The site on UPF0125 protein GXP23_05470 poses a mixed chemical problem. Its strands and loops set aromatic and aliphatic side chains among acidic and basic ones, so a binder must cover nonpolar patches without stranding the charges and backbone groups beside them.

Target sequence: MSDLSNYSSKDATTIHVEVIFALPDEQTVIEVELPGQATVDDAIRQSKIMEKYPEIDLEINKTGIFGKLTKRDTVLHPDDRVEIYRPLIADPKAIRKQRAKIRGKLKDY

The starting design is a helical minibinder of 81 residues: SERLRRFRRILRGNPAGQQAFYELIMEDPDGAAYAENENEGPDAFLERQLERFAAVSEERRQRILALFEPEERREILRLAQ

The predicted pose of the binder on its target:
């Protein structure tokens, strides 16, 4: 309790975290350096993993830390691993959303 | 706790394995609600994953184990007892 009141650490402190996305035959682990107050969402954005995998949609793909779902505004600790999960194959909501995105791309023509 | 620490270490080294155990939780009708419960600690969540692993079919267990190295498979089986 008292250690927080004597805390003089500043914005110069950074943390290192990992952001991962696992495919059946390929795994991506990206190391990211962030400020000490950074969130799950900050890590995902800083990693640019969504540029590498445009199919990631945070309204569909759930996220977690060490296998447990967590909210995107959760503050990170050093050495946390932010995990982006693939949706279940038999999740009708996720399947419907994915199909809608594909049809939307074709409609651009 | 040490048992769950070993499990966590195995999963950390294998993102595909982590995805598979995530799927075990989410396939259970109650799993999504459990996974989203902020009052559950990380140890309780890991314990739930081992329980789900033990409860599914032998075929499903073997498919999941195939994602891991042989020594890790033996440890997962011990931990799931």
């Amino acid at each position: 309790m008292s250690d927080l009141s004597n805390y003089s650490s500043k914005d110069a402190t950074t943390i290192h975290v990992e952001v991962i996305f696992a495919l059946p035959d390929e795994q991506t682990v990206i190391e990211v350096e962030l400020p000490g107050q950074a969130t799950v969402d900050d890590a995902i954005r800083q990693s640019k993993i969504m540029e590498k995998y445009p199919e990631i949609d945070l309204e569909i793909n759930k996220t977690g830390i060490f296998g447990k779902l967590t909210k995107r505004d959760t503050v990170l600790h050093p050495d946390d691993r932010v995990e982006i999960y693939r949706p279940l194959i038999a999740d009708p909501k996720a399947i419907r959303k994915q199909r809608a995105k594909i049809r939307g791309k074709l409609k651009d023509y | 706790s040490e048992r769950l620490r070993r499990f966590r270490r195995i999963l950390r080294g294998n993102p595909a394995g982590q995805q598979a155990f995530y799927e075990l939780i989410m396939e259970d009708p109650d799993g999504a609600a459990y996974a989203e419960n902020e009052n559950e600690g990380p140890d309780a969540f890991l314990e739930r994953q081992l329980e789900r692993f033990a409860a599914v079919s032998e075929e499903r267990r073997q498919r999941i184990l195939a994602l891991f190295e042989p020594e890790e498979r033996r440890e997962i089986l011990r931990l799931a007892q």

All structures here are computed, and each outcome reflects a prediction about the interface, not a measured affinity. Substitutions always refer to the binder, and each trial builds on the current lead, initially the starting design.

Trial 1 makes A16D/M26Q in helix 2, where A16 grazes target A22 and Q27, and M26 rests on target L69. The predicted effect is negative. The variant has no reliable pose, so its contacts are unknown. Both substitutions make nonpolar positions polar, and either could be responsible.

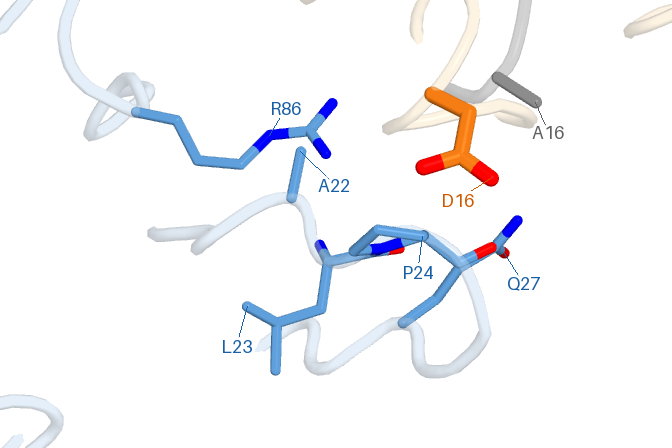
A16D near target A22, L23, P24, Q27 and R86, with the old side chain gray, the new one orange and target residues blue. These views use one predicted model apiece and draw its polar contacts as dashes; some don't hold up in repeat predictions, and the text doesn't count them.

Trial 2 tests F45S in helix 4, replacing a ring that lies against target G67 and K68. Predicted affinity is much higher, and this becomes the current lead. Serine still touches K68. Binder Q49 gains a hydrogen bond to the backbone of target F66, binder Q18 reaches F66, and the backbone of binder L11 bonds to target R81, although binder E36 leaves target L69. The bulky ring may have kept the binder from settling against this loop.

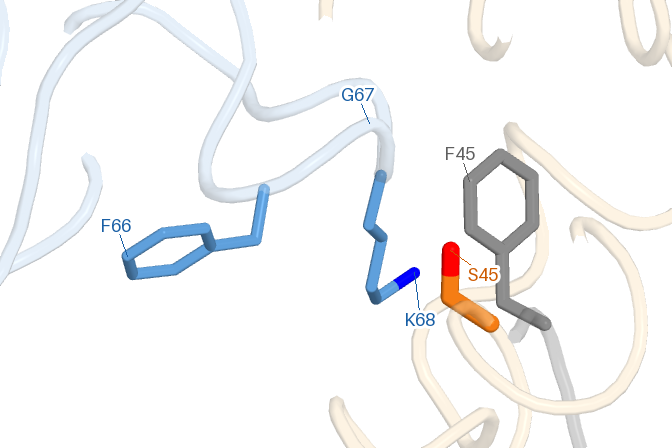
F45S beside target F66, G67 and K68.

Trial 3 combines L46P/Q49E in helix 4. L46 only brushes target F66, while Q49 hydrogen-bonds to its backbone. The pair is predicted to be strongly deleterious, and no dependable pose emerges. Proline could disrupt the helix, and glutamate lacks glutamine's hydrogen-bond donor, but their effects cannot be separated.

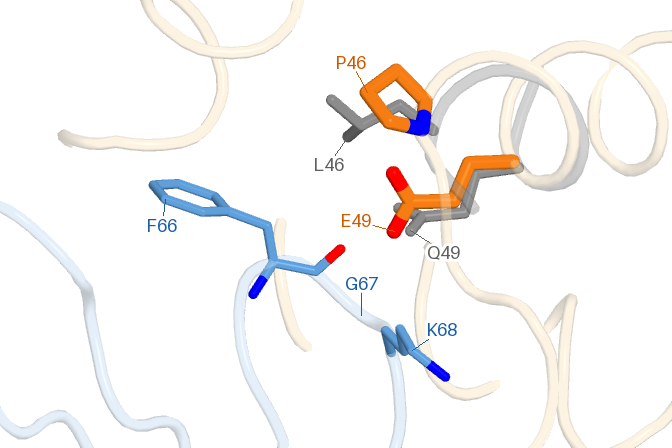
L46P/Q49E overlaid on the earlier design's pose, with target F66, G67 and K68.

Trial 4 introduces A16S/A35F. In the current lead, A16 touches target Q27 and bonds to it through its own backbone, while A35 in helix 3 contacts target L69. The variant is expected to be a weaker binder. S16 adds a hydrogen bond to Q27, and F35 adds contact with target G67 and a backbone bond to K68. However, binder Q18 loses target F66 and binder Q19 loses target Y85, so the local gains may cost a better fit elsewhere.

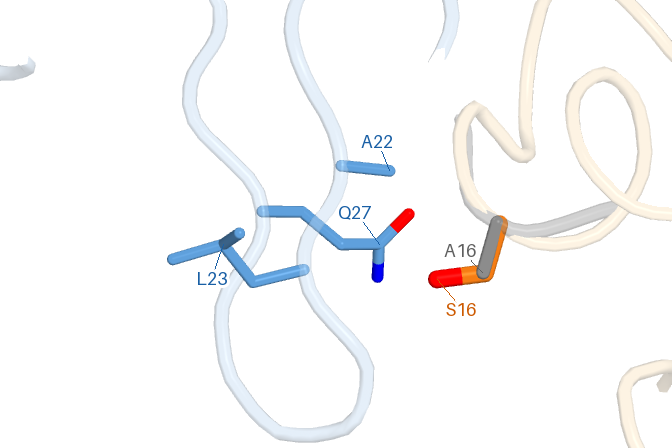
A16S with target A22, L23 and Q27.

Trial 5 pairs Q18M/L79I. Q18 in helix 2 sits against target F66 and E83, whereas L79 in helix 6 has no lasting target contact. Predicted affinity is lower. M18 keeps E83 but trades F66 for target I20 and Y85, and I79 makes no lasting contact either. Binder E36 and S45 gain contacts, while binder A16 loses its bond to target Q27. Glutamine may fit this partly polar spot better, though L79I could also contribute.

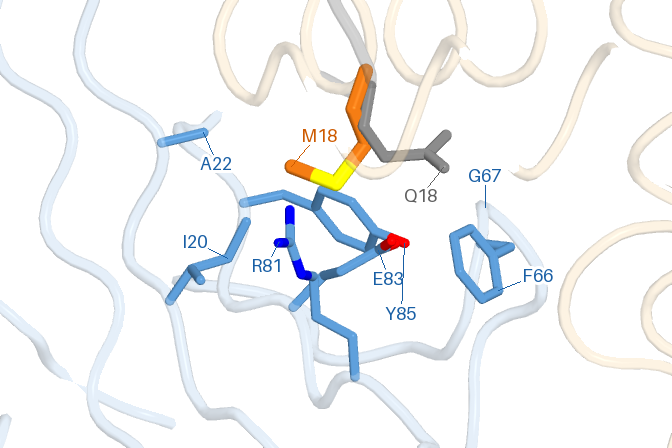
Q18M among target I20, F66, R81, E83 and Y85.

Trial 6 is L11M alone, at a helix 1 position whose backbone bonds to target R81. The substitution is predicted to be deleterious. That bond persists, and binder S45 even gains one to the backbone of target K68, so the contacts do not explain the decline.

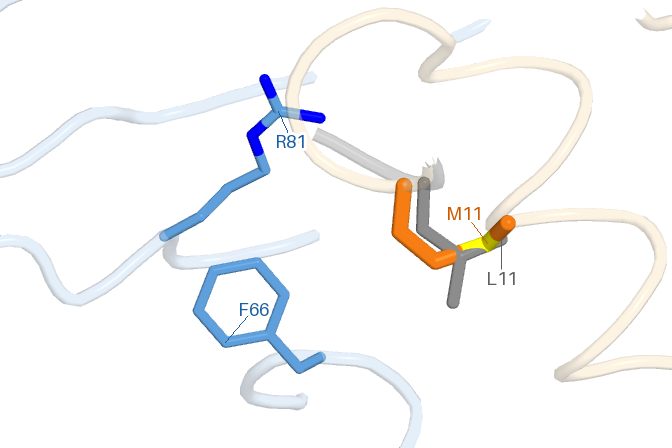
L11M near target F66 and R81.

Trial 7 tries Q18H, replacing the glutamine that touches target F66 and E83. The predicted effect is strongly negative. No binding arrangement can be assigned with confidence. A rigid imidazole may be unable to fit where the flexible amide side chain does.

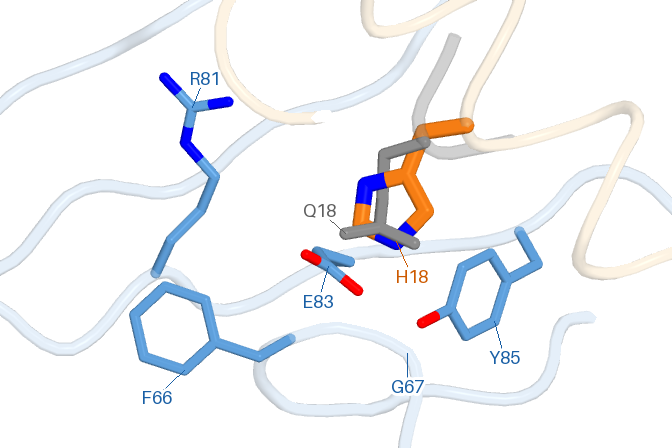
Q18H with target F66, G67, R81, E83 and Y85.

Trial 8 makes R8K/N37D. R8 in helix 1 leans on target F66, and the backbone of loop residue N37 bonds to target K68. A weaker binder is expected. Both new residues preserve those interactions, but binder Q18 slips off F66. That loss might matter, although it cannot be traced to either substitution.

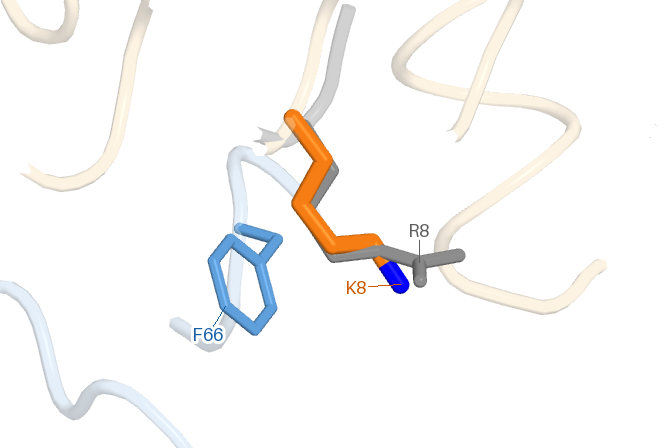
R8K beside target F66.

Trial 9 combines L11M/P15I. L11 has its backbone bond to target R81, and P15 in helix 2 lies against target I20 and Q27. The predicted effect is strongly positive, and the current lead now carries F45S/L11M/P15I. M11 keeps its bond. I15 retains both contacts, adds target A22 and forms a backbone bond to Q27, while binder A16 loses its own. Binder Q19 also reaches target A22, and binder Q49 reaches target G67.

Since L11M alone is unfavorable, P15I is the likely source of the gain, though the two could cooperate. Isoleucine offers more nonpolar surface and, unlike proline, a backbone NH.

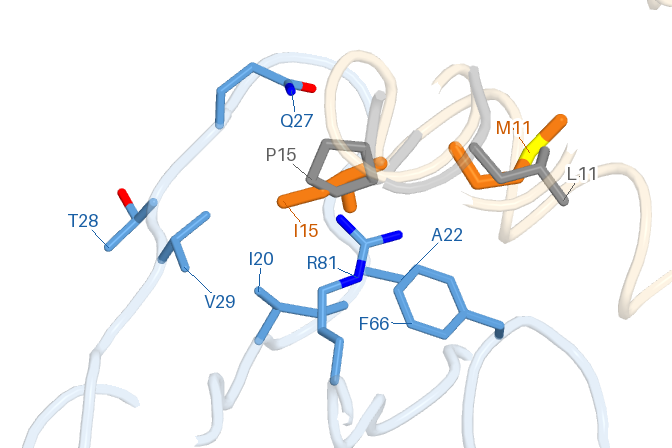
L11M/P15I with target I20, A22, Q27, F66 and R81.

Trial 10 tests Q49M, where glutamine bonds to the backbone of target F66 and touches G67. Predicted affinity is much lower. Methionine keeps G67 but cannot replace the hydrogen bond. Binder R12 gains packing against target R81, but binder M11 loses its bond to R81 and binder Q18 loses F66. The amide probably helps align the wider interface.

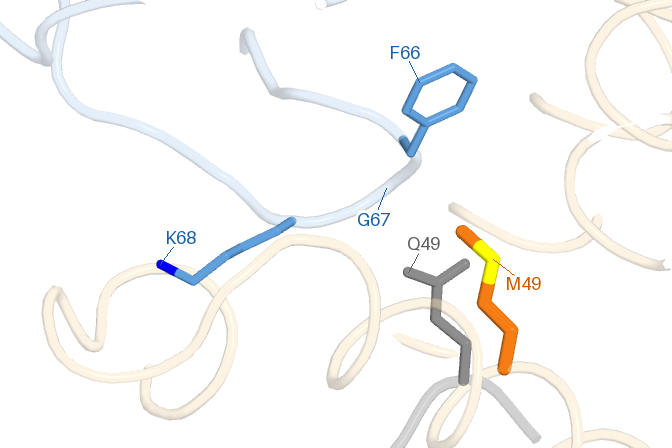
Q49M next to target F66, G67 and K68.

Trial 11 introduces R12G/E27D. R12 in helix 1 forms a salt bridge with target E18, lies against F66, bonds to the backbone of D79, and bonds through its own backbone to R81. Binder E27 in helix 2 touches target L88. The combination is predicted to be highly deleterious, leaving the pose uncertain. Losing arginine's network is a plausible cause, but shortening E27 may also count.

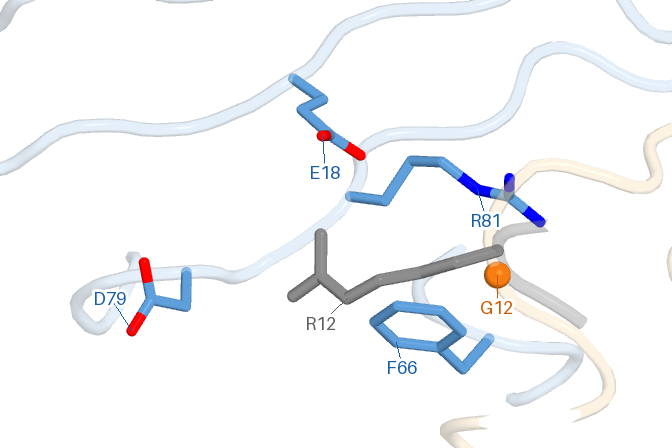
R12G overlaid on the earlier design's pose, with target E18, F66, D79 and R81.

Trial 12 makes Y22A/A35L. Y22 in helix 2 spans target K62, L69 and Y85, and A35 touches L69. The pair is predicted to be roughly neutral, and the current lead stays. A22 of the binder keeps only Y85, L35 has no persistent contact, and binder R12 leaves target F66. Binder I25 and M26 pick up target L69 and K62 respectively, which may compensate for the missing ring.

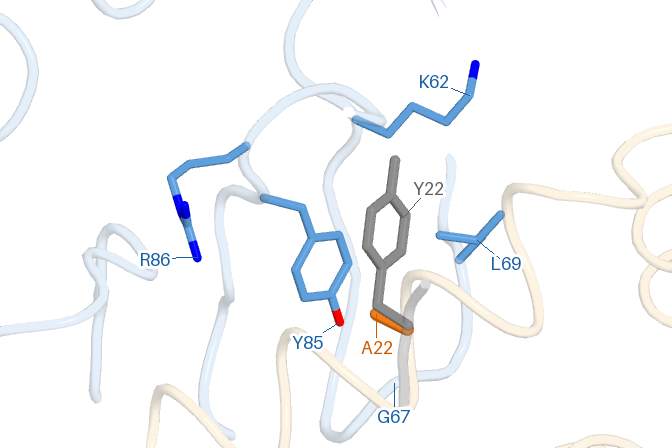
Y22A with target K62, G67, L69, Y85 and R86.

Trial 13 applies R12E, reversing the charge that pairs with target E18 amid contacts to F66, D79 and R81. The variant is expected to be a far weaker binder, and it finds no convincing pose. Glutamate cannot form that salt bridge and would probably repel E18. Like glycine, it also lacks a side-chain donor for the D79 backbone.

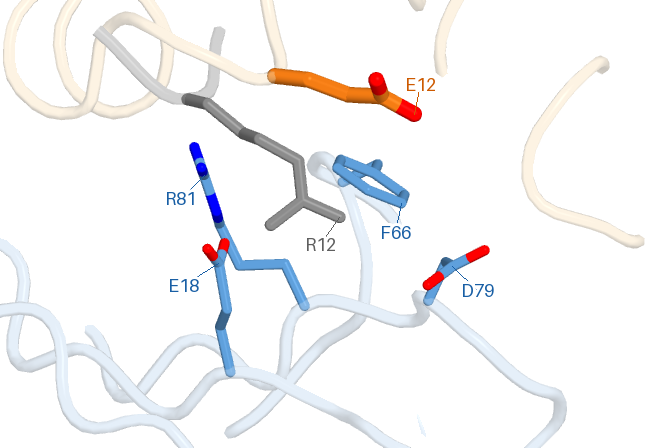
R12E among target E18, F66, D79 and R81.

Trial 14 tests M11D, at the position bonded through its backbone to target R81. Predicted affinity is far lower, with no trustworthy pose. A nearby arginine evidently does not guarantee that an acid will fit. Leucine and methionine both support a defined pose, so aspartate may disturb local packing or the helix itself.

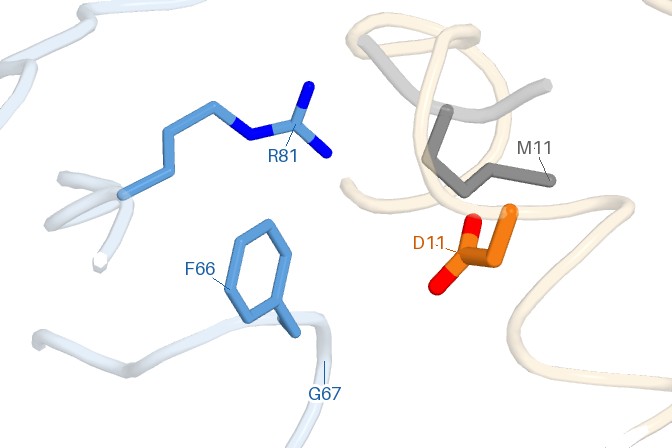
M11D near target F66, G67 and R81.

Trial 15 tries Q19W in helix 2, where glutamine touches target A22 and R86 and bonds to the R86 backbone. The predicted effect is negative and large. Tryptophan keeps both R86 interactions and exchanges A22 for target Y85 and L88, but the binder sits differently. Accommodating the indole probably forces a poorer overall fit.

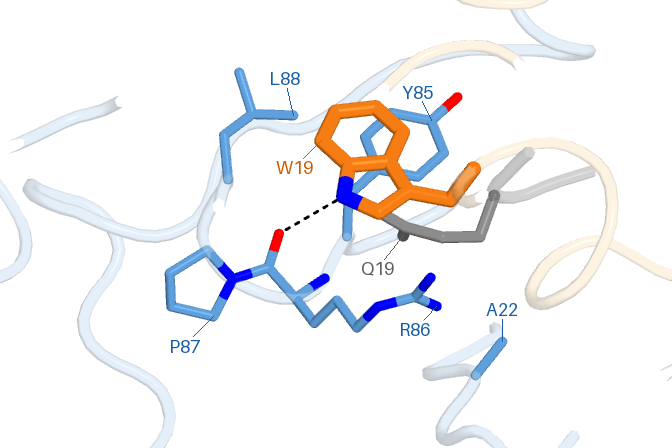
Q19W with target A22, Y85, R86, P87 and L88.

Trial 16 combines Q18N/E27M. Binder Q18 contacts target F66 and E83, and binder E27 contacts target L88. A much weaker binder is expected, and its placement is unresolved. Asparagine keeps the amide but may lack the reach, although E27M could share the blame.

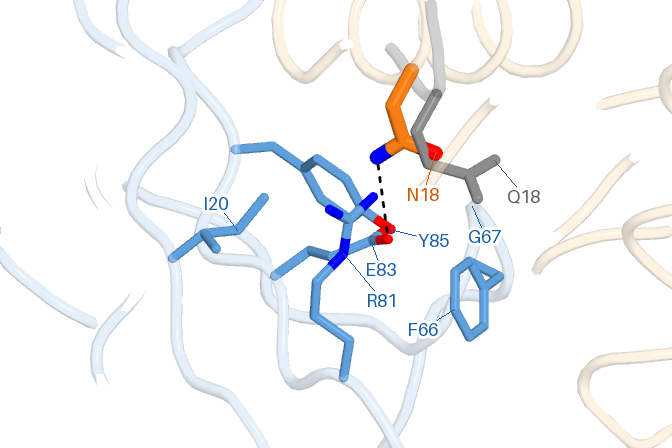
Q18N with target I20, F66, R81, E83 and Y85.

The best design overall is that of trial 9, carrying L11M/P15I/F45S. Its interface is confidently modelled, and its predicted affinity is much higher than that of the starting design.

Final sequence: SERLRRFRRIMRGNIAGQQAFYELIMEDPDGAAYAENENEGPDASLERQLERFAAVSEERRQRILALFEPEERREILRLAQ

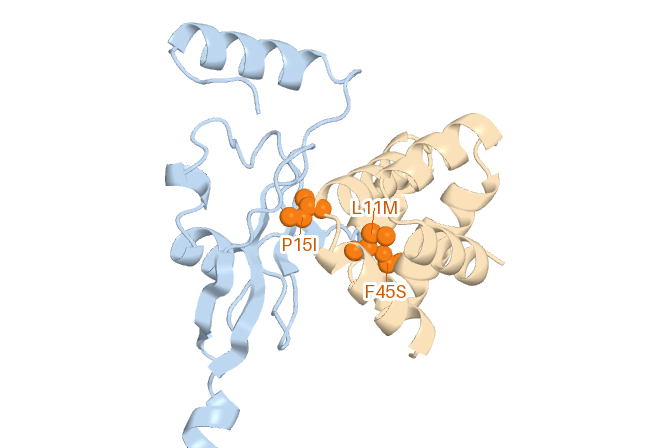
The final complex, with the target pale blue, the binder pale orange and the side chains that differ from the start as orange spheres.

The predictions favor a binder that closely surrounds target F66 and its loop. Binder position 45 does better with a small serine than with phenylalanine, and position 49 favors glutamine, which can bond to the F66 backbone. Arginine at binder position 12 supplies the charge for target E18 and a donor for the D79 backbone. Isoleucine at binder position 15 appears to suit target I20, A22 and Q27. Glutamine remains preferred at binder position 18, against target F66 and E83, and at 19, against target R86.

The predictions argue against acids at binder positions 11 and 12, histidine at 18, tryptophan at 19 and methionine at 49. Methionine at 11 comes along with I15 but shows no benefit alone. The tyrosine at binder position 22 looks replaceable, at least alongside A35L. Throughout, added local contacts are a poor guide unless the rest of the interface stays in place.